# Antibody mutants against a Campylobacter phage tail assembly protein

Target, Campylobacter phage tail assembly protein: MAKAKSNVVEENGNQYTVIALSDGREIKIRHPKGKDLRFAMNGSGGNDADIVFKLSSTLTCLSLDELDELQAKDCSLIIKEVAAFLA

Starting antibody Fv, with VH and VL each numbered sequentially: VH: QVQLVQSGAEVKKPGASVKVSCKGSGYGVSYSTIHWVRQAPGQRLEWIGEIFMLVGDTYYNQKFKGRVTLTVDISASTAYMELSSLRSEDTAVYYCAREYSKPGEPDRLDVWGQGTLVTVSS VL: DVVMTQSPLSLPVTPGEPASISCRSSQSLLDSNGNNYLNWYLQKPGQSPQLLIYGGSNRASGVPDRFSGSGSGTDFTLKISRVEAEDVGVYYCMQNLAYPDTFGQGTKVEIK

This is the structural model for those sequences.
């Protein structure tokens, strides 16, 4: 079974990681800048999951509610890709 | 900087279960995937499965179908591997390892625990 | 499952001499982005495995430059330009492109 794959593309001076979800939808994850990290940390109280979900929302332009409605494996894939920027 | 410390050696009888812990320390452990790998005496390394620490998402080697369960206690930065219905063939050293992921680069297991010997004997 | 085949399985070496280990996979380890999902580990006697090479040719942090990896697709080579006493142990190649991750048989390097 092949592992999930992603590509990095550039658009208008920004880099994006592009991943495919189980329903065939493509999600672009913008590579973060310092301001994105600061925003994600604001009000999160040091909770890693809250930080990564908030950052994921910012970088994908999906609301937290939209992330919550994804299939669990699809949400996990997005969260894992975003968490890699923090590791 | 990342370190993984595993629980101590275990002696079990056939049919029992074993649960091995892997406590992570250092920056970024909660953002990482932890892999489990075993090595029977004189044998090659064998991949068991992986778990993403932050959300508990798992993938398993089908060879262990239904006998292995990976879990995480994120507040304790600890991953667990439970193997049930033990057989003498399950005698091995069990390792946990941290997957380092960086966008645009291949993943790799860059930090390993010290190993946990599990002996299954009648 | 992707089958990983190493040769030789035993490699006695005189200190200061070069060593070369071959690893072959049953399918290509090259992804659409041009990355090879092939890693090399060393397991010294009584120790856990340690990462030497990732992506076919990239040295992990702290690994001496006498270790080098080459190859692409299905054929990979690990070279040690001058074997030292501390290099003894079992070398494993490993693929992480497809589930399950799989390892080669191991190559035991020892000083003769």
């Amino acid at each position: 079974m092949a592992k999930a794959k992603s590509n990095v593309v550039e658009e208008n001076g920004n880099q994006y990681t592009v991943i495919a979800l189980s329903d065939g939808r493509e999600i672009k994850i913008r590579h973060p800048k310092g301001k994105d990290l600061r925003f994600a940390m604001n009000g999160s109280g040091g909770n890693d999951a809250d930080i990564v979900f908030k950052l994921s929302s910012t970088l994908t332009c999906l609301s937290l509610d939209e992330l919550d409605e994804l299939q669990a494996k699809d949400c996990s894939l997005i969260i894992k890709e975003v968490a890699a920027f923090l590791a | 900087q990342v370190q993984l410390v595993q629980s101590g050696a275990e002696v079990k009888k056939p049919g029992a279960s074993v649960k091995v812990s892997c406590k992570g320390s250092g920056y970024g452990v909660s953002y990482s995937t932890i892999h489990w790998v075993r090595q029977a005496p004189g044998q090659r390394l064998e991949w068991i499965g992986e778990i993403f620490m932050l959300v508990g998402d798992t993938y398993y080697n089908q060879k262990f179908k239904g006998r292995v369960t990976l879990t995480v206690d994120i507040s304790a930065s600890t991953a667990y591997m439970e193997l049930s219905s033990l057989r003498s063939e399950d005698t091995a050293v069990y390792y946990c390892a941290r997957e380092y992921s960086k966008p645009g680069e291949p993943d790799r297991l860059d930090v390993w625990g010290q190993g946990t010997l599990v002996t299954v004997s009648s | 499952d992707v089958v990983m085949t190493q040769s030789p399985l035993s490699l006695p070496v005189t200190p200061g001499e070069p060593a070369s280990i071959s690893c072959r996979s049953s399918q290509s380890l090259l992804d659409s982005n041009g990355n090879n999902y092939l890693n090399w580990y060393l397991q010294k006697p009584g120790q856990s495995p340690q990462l030497l090479i990732y992506g076919g040719s990239n040295r992990a942090s702290g690994v001496p430059d006498r270790f080098s990896g080459s190859g692409s697709g299905t054929d990979f080579t690990l070279k040690i330009s001058r074997v030292e006493a501390e290099d003894v142990g079992v070398y494993y190649c490993m693929q992480n492109l497809a589930y399950p991750d799989t390892f080669g048989q191991g190559t035991k390097v020892e000083i003769k």

All structures and binding outcomes here were estimated by computation, and none was measured.

## VH Gly28→Lys

VH Gly28, in CDR-H1, had no steady contact with the target. The lysine mutant outperformed the starting design in silico and became the current lead. Lys28 formed a salt bridge with target Asp48, so the gain probably came from adding a complementary charge.

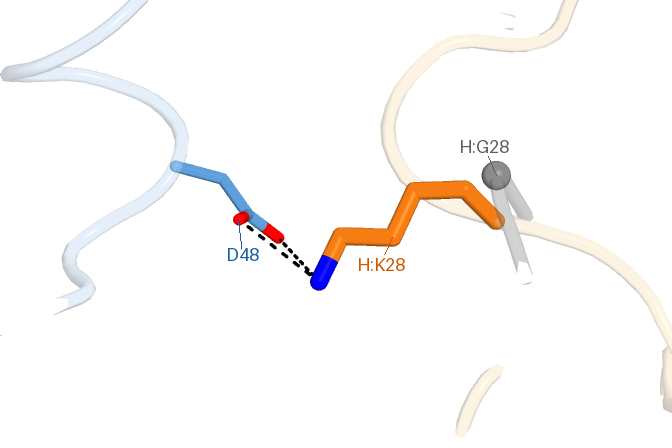
VH Gly28→Lys beside target Asp48, with the old residue gray, the new one orange and the target blue. The close-ups each come from a single predicted structure, whose polar contacts are dashed; the description keeps to bonds found in a majority of the models.

## VH Leu54→Arg and VH Pro103→Ile

VH Leu54 (CDR-H2) rested against target Asp48, Ala49 and Val52, and VH Pro103 (CDR-H3) against target Phe85. Together, the mutations were predicted to destabilize the complex severely. No reliable pose emerged, so contacts could not explain the drop.

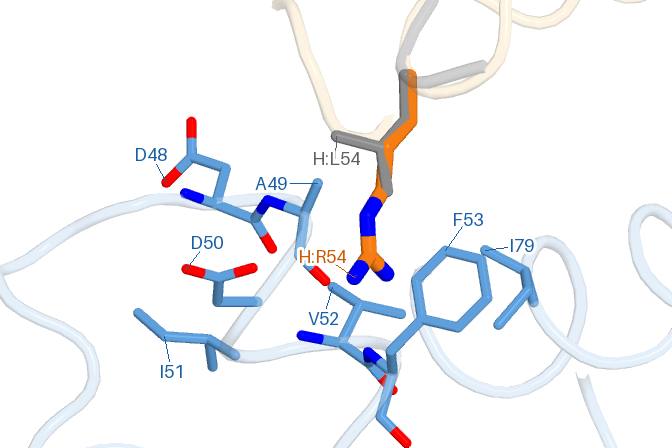
VH Leu54→Arg, overlaid on the earlier pose, near target Asp48, Ala49 and Val52.

## VH Ser101→Asn and VL Ala98→Leu

VH Ser101 (CDR-H3) grazed target Ala84, while VL Ala98 (CDR-L3) brushed target Met1, Ala2 and Lys3. This mutant roughly matched the current lead in silico and was set aside. Leu98 packed against Ala2, apparently adding little, and Asn101 made only glancing contact.

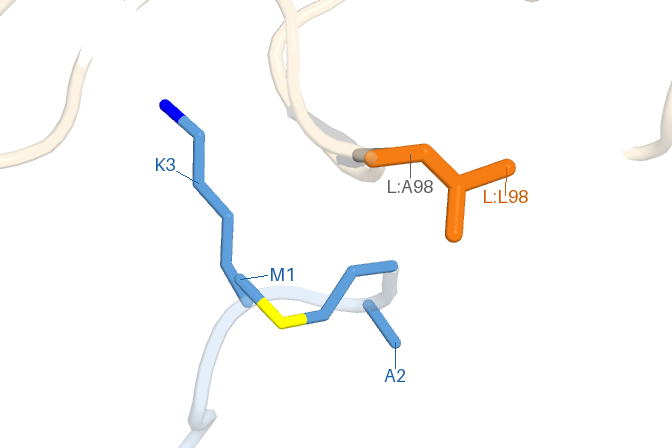
VL Ala98→Leu beside target Met1, Ala2 and Lys3.

## VL Asn96→Asp

VL Asn96, in CDR-L3, lightly touched target Lys3. Aspartate left predicted stability about the same and was not kept. Despite its opposite charge, it formed no salt bridge with the lysine.

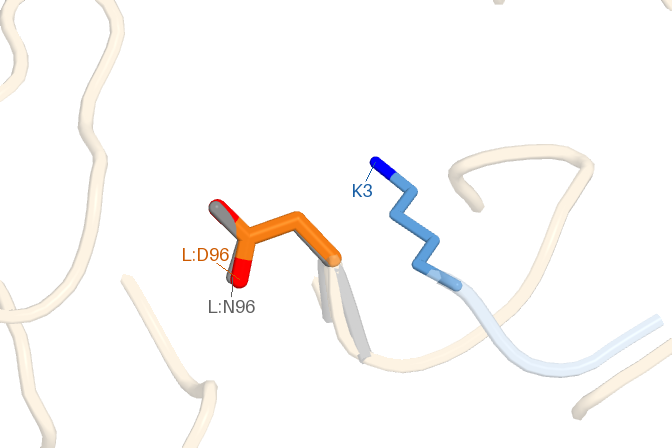
VL Asn96→Asp near target Lys3.

## VH Tyr31→Asp and VH Gly104→Ser

VH Tyr31 (CDR-H1) hydrogen-bonded to target Asp48 and packed against it, Val52, Ala83 and Leu86. VH Gly104 (CDR-H3) skimmed target Val8. The mutant underperformed by a wide margin in silico. Asp31 retained only Ala83, while Ser104 still skimmed Val8. Lost packing and a negative charge near Asp48 were plausible causes, though neither mutation was tried alone.

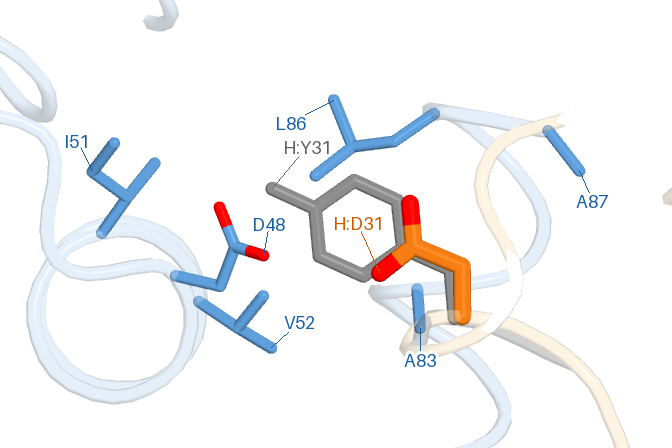
VH Tyr31→Asp among target Asp48, Val52, Ala83 and Leu86.

## VH Lys102→Gly

VH Lys102, in CDR-H3, made no lasting target contact. Removing its side chain was roughly neutral in silico, and the current lead stood. Glycine made no lasting contact either, suggesting a peripheral position.

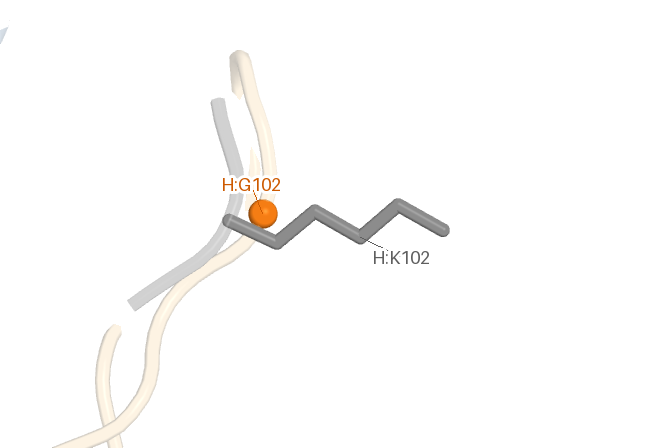
VH Lys102→Gly, with no target residue close enough to draw.

## VH Phe52→Tyr and VL Ala98→Arg

VH Phe52 (CDR-H2) lay against Ile79, Lys80 and Ala83 on a target helix, and VL Ala98 brushed the target's N-terminus. The pair was predicted to destabilize the complex. Tyr52 kept only Lys80, while Arg98 packed against target Ala2. A hydroxyl may have suited the nonpolar patch poorly, or arginine may have been unfavorable near target Lys3.

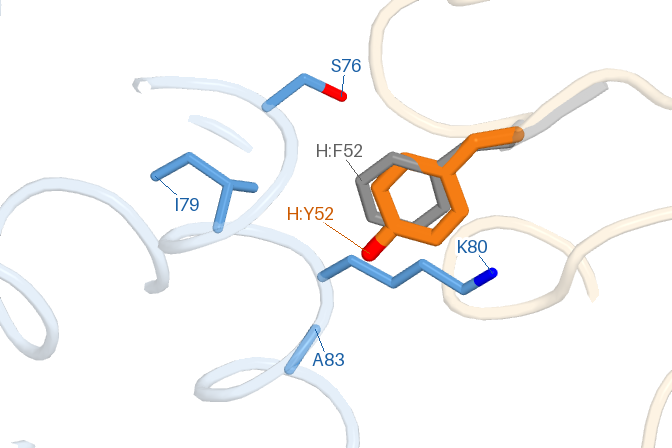
VH Phe52→Tyr facing target Ser76, Ile79, Lys80 and Ala83.

## VH Ser101→Tyr and VL Leu97→His

VH Ser101 scarcely reached target Ala84, and VL Leu97 (CDR-L3) shared a backbone hydrogen bond with target Lys3. This mutant outperformed the current lead in silico, and both mutations were carried forward. Tyr101 hydrogen-bonded to target Ser6 and Glu81 and packed against Glu81 and Ala84. His97 leaned on target Lys5 and moved its backbone bond there. Either set of contacts could have helped.

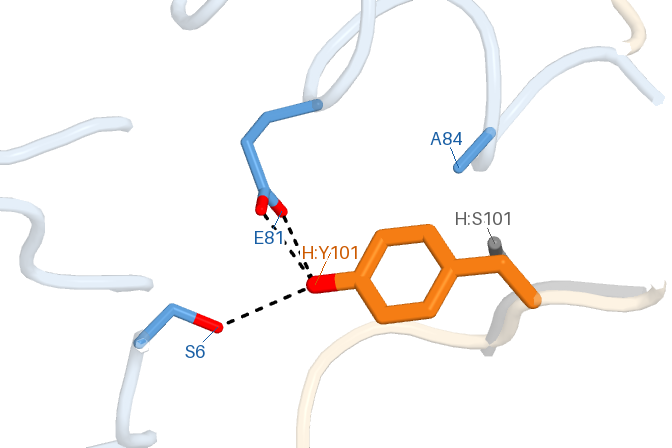
VH Ser101→Tyr beside target Ser6, Glu81 and Ala84.

## VL Tyr37→Ser and VL Ala98→Gly

VL Tyr37 (CDR-L1) packed against target Lys5, while VL Ala98 sat loosely by the target's N-terminus. Shrinking both made little predicted difference, and neither mutation was kept. Ser37 lost Lys5, perhaps offset by a new hydrogen bond from VL Asn33 to the backbone of target Val8.

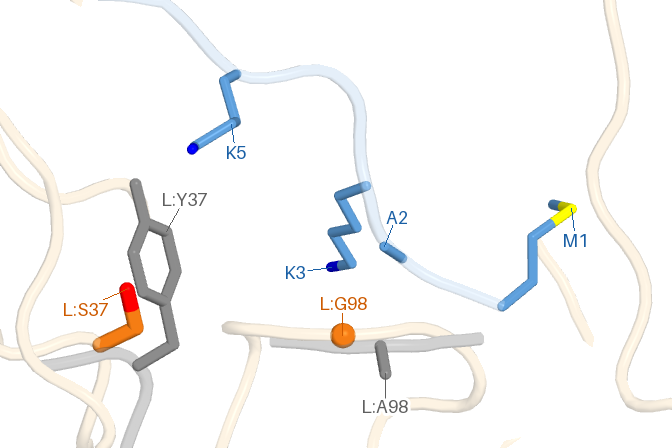
VL Tyr37→Ser and VL Ala98→Gly near target Met1, Ala2, Lys3 and Lys5.

## VH Asp57→Leu

VH Asp57, in CDR-H2, made a salt bridge with target Lys73 and a hydrogen bond with target Ser76. Leucine underperformed in silico. It packed against both residues but formed neither bond, and VH Thr58 lost its backbone hydrogen bond to Lys73. Those polar losses probably went uncompensated.

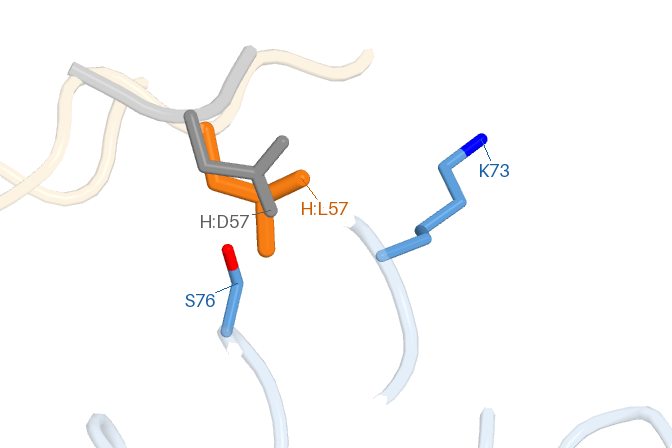
VH Asp57→Leu beside target Lys73 and Ser76.

## VH Tyr31→Leu

VH Tyr31 hydrogen-bonded to target Asp48 and covered target Val52, Ala83, Leu86 and Ala87. With leucine, predicted stability held about level, and the current lead stayed. Leu31 gave up the hydrogen bond and Val52 but preserved the other packing, suggesting that hydrophobic bulk mattered more than the hydroxyl.

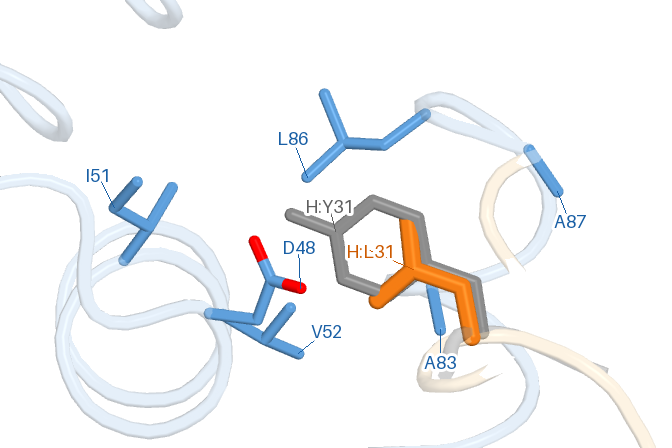
VH Tyr31→Leu among target Asp48, Val52, Ala83, Leu86 and Ala87.

## VH Ser30→His and VH Asp57→Tyr

VH Ser30 (CDR-H1) hydrogen-bonded to target Asp48, while VH Asp57 engaged target Lys73 and Ser76. The mutant came out about even in silico and was not adopted. His30 kept the hydrogen bond, but the salt bridges at VH positions 28 and 57 disappeared. Tyr57 extended its packing to target Ala72, possibly compensating in a way leucine had not.

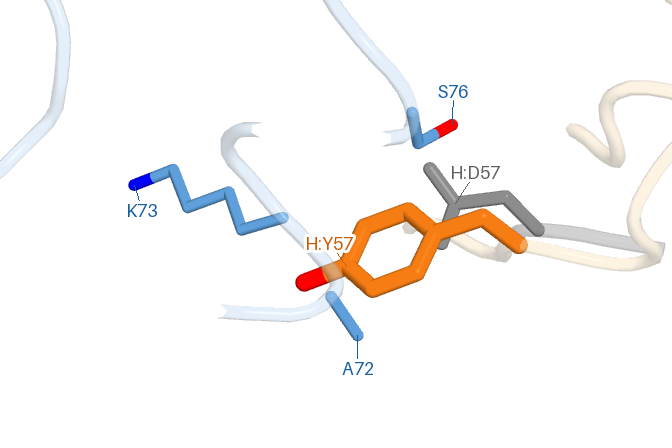
VH Asp57→Tyr alongside target Ala72, Lys73 and Ser76.

## VL Asn33→Gly

VL Asn33, in CDR-L1, hydrogen-bonded to target Asn7 and the backbone of target Ser6. Glycine hardly altered predicted stability, so the current lead remained. Both bonds vanished, as did VL Tyr37's packing against target Lys5, implying that these contacts contributed little.

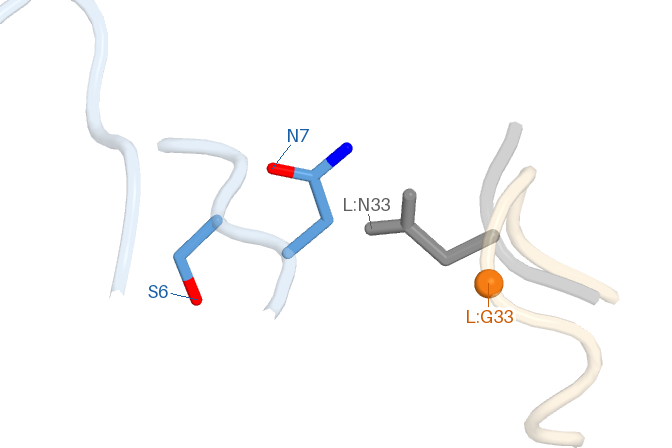
VL Asn33→Gly near target Ser6 and Asn7.

## VH Glu99→Gln and VH Tyr101→Arg

In CDR-H3, VH Glu99 formed a salt bridge with target Lys80, and VH Tyr101 contacted target Ser6, Glu81 and Ala84. The mutations were predicted to destabilize the complex. Gln99 lost its bridge, and Arg101 gained one with Glu81 but put positive charge beside Lys80. Both changes probably made that lysine's surroundings less favorable.

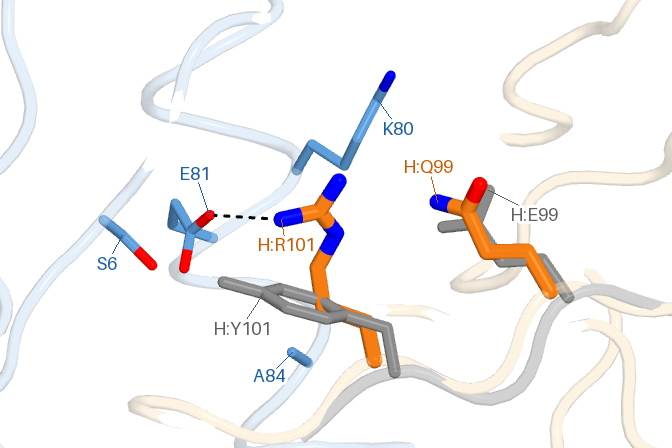
VH Glu99→Gln and VH Tyr101→Arg near target Ser6, Lys80, Glu81 and Ala84.

## VL Tyr99→Gln

VL Tyr99, in CDR-L3, packed against target Met1 and Lys3 and shared a backbone hydrogen bond with Met1. In silico, glutamine underperformed. The backbone bond survived and VH Asp107 gained a salt bridge with Lys3, but packing against Met1 was lost, suggesting that the ring's broad surface mattered.

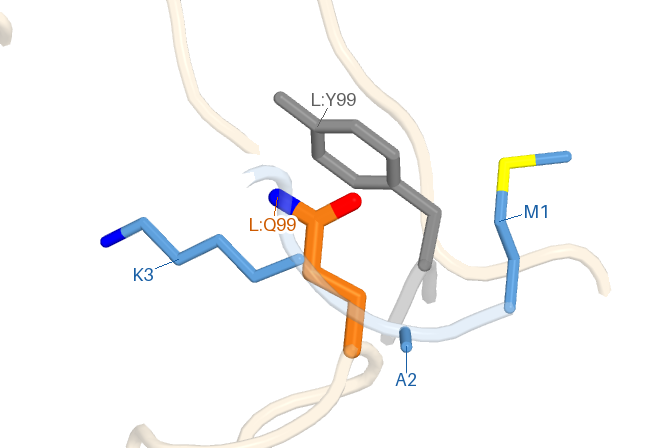
VL Tyr99→Gln beside target Met1, Ala2 and Lys3.

## VH Pro103→Val and VL Tyr99→Trp

VH Pro103 rested on target Ala84 and Phe85, and VL Tyr99 on target Met1 and Lys3. The mutant was comparable to the current lead in silico and did not replace it. Val103 kept only Phe85, while Trp99 held both contacts and added target Ala2, consistent with a preference for aromatic rings there.

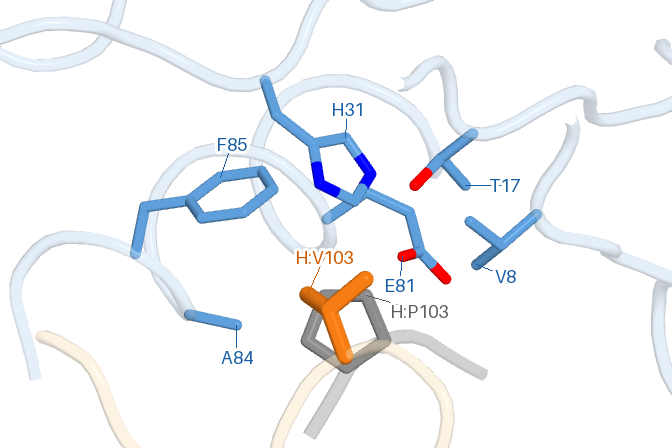
VH Pro103→Val near target Val8, His31, Ala84 and Phe85.

## VH Glu50→Trp and VL Tyr99→Gln

VH Glu50 (CDR-H2) made a salt bridge with target Lys80, while VL Tyr99 covered target Met1 and Lys3. This combination was predicted to destabilize the complex. Trp50 merely grazed Lys80, and Gln99 retained only its backbone bond. Because Gln99 had already underperformed alone, the cost of losing the salt bridge remained uncertain.

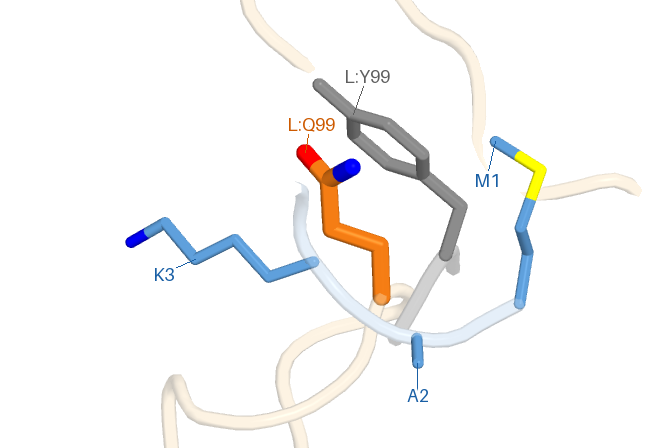
VL Tyr99→Gln facing target Met1, Ala2 and Lys3.

## VH Tyr101→His and VL Asp31→His

VH Tyr101 hydrogen-bonded to target Ser6 and Glu81, and VL Asp31 (CDR-L1) just reached target Lys5. The pair was predicted to stabilize the complex and became the current lead. VH His101 kept the Glu81 bond and packed against target Lys80, while VL His31 settled against Lys5. Target Lys3 also gained a salt bridge with VH Glu50 and a backbone hydrogen bond with VL His97. Closer engagement of the target's N-terminus may have helped, though neither mutation was isolated.

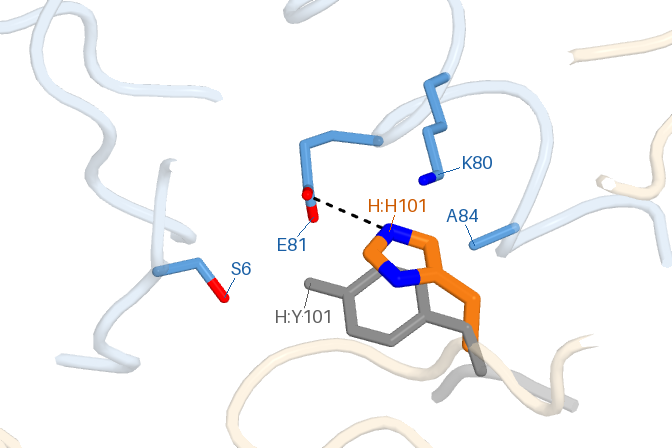
VH Tyr101→His among target Ser6, Lys80, Glu81 and Ala84.

## VH Gly28→Lys and Ser101→His with VL Asp31→His and Leu97→His

The best design carried these four mutations and far outperformed the start in silico.

Final sequence: VH: QVQLVQSGAEVKKPGASVKVSCKGSGYKVSYSTIHWVRQAPGQRLEWIGEIFMLVGDTYYNQKFKGRVTLTVDISASTAYMELSSLRSEDTAVYYCAREYHKPGEPDRLDVWGQGTLVTVSS VL: DVVMTQSPLSLPVTPGEPASISCRSSQSLLHSNGNNYLNWYLQKPGQSPQLLIYGGSNRASGVPDRFSGSGSGTDFTLKISRVEAEDVGVYYCMQNHAYPDTFGQGTKVEIK

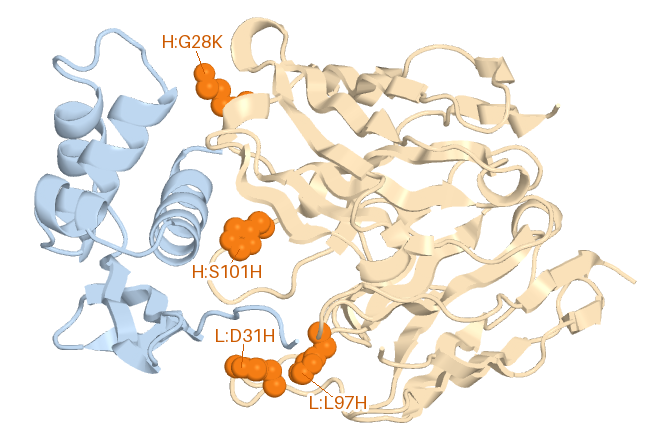
The final complex, with the target pale blue, the antibody pale orange and side chains that differ from the start as orange spheres.

## What this target wants from a binder

Along the target's helices, the predictions favored hydrophobic packing: tyrosine or leucine at VH 31 and, judging from paired mutations, phenylalanine at VH 52 and leucine at VH 54. Around that patch they favored complementary charges, with VH Lys28 facing target Asp48, VH Asp57 facing target Lys73, and probably VH Glu50 and Glu99 facing target Lys80. At VH 101, both improved mutants had a ring that hydrogen-bonded to target Glu81.

At the target's N-terminus, the models favored an aromatic side chain at VL 99, and the best design placed histidines at VL 31 and 97 against target Lys5. VH 102 and VL 33 tolerated glycine.

The predictions argued against leucine at VH 57 and glutamine at VL 99. Less certainly, they disfavored aspartate at VH 31, arginine at VH 54, tyrosine at VH 52 and extra positive charge beside target Lys80.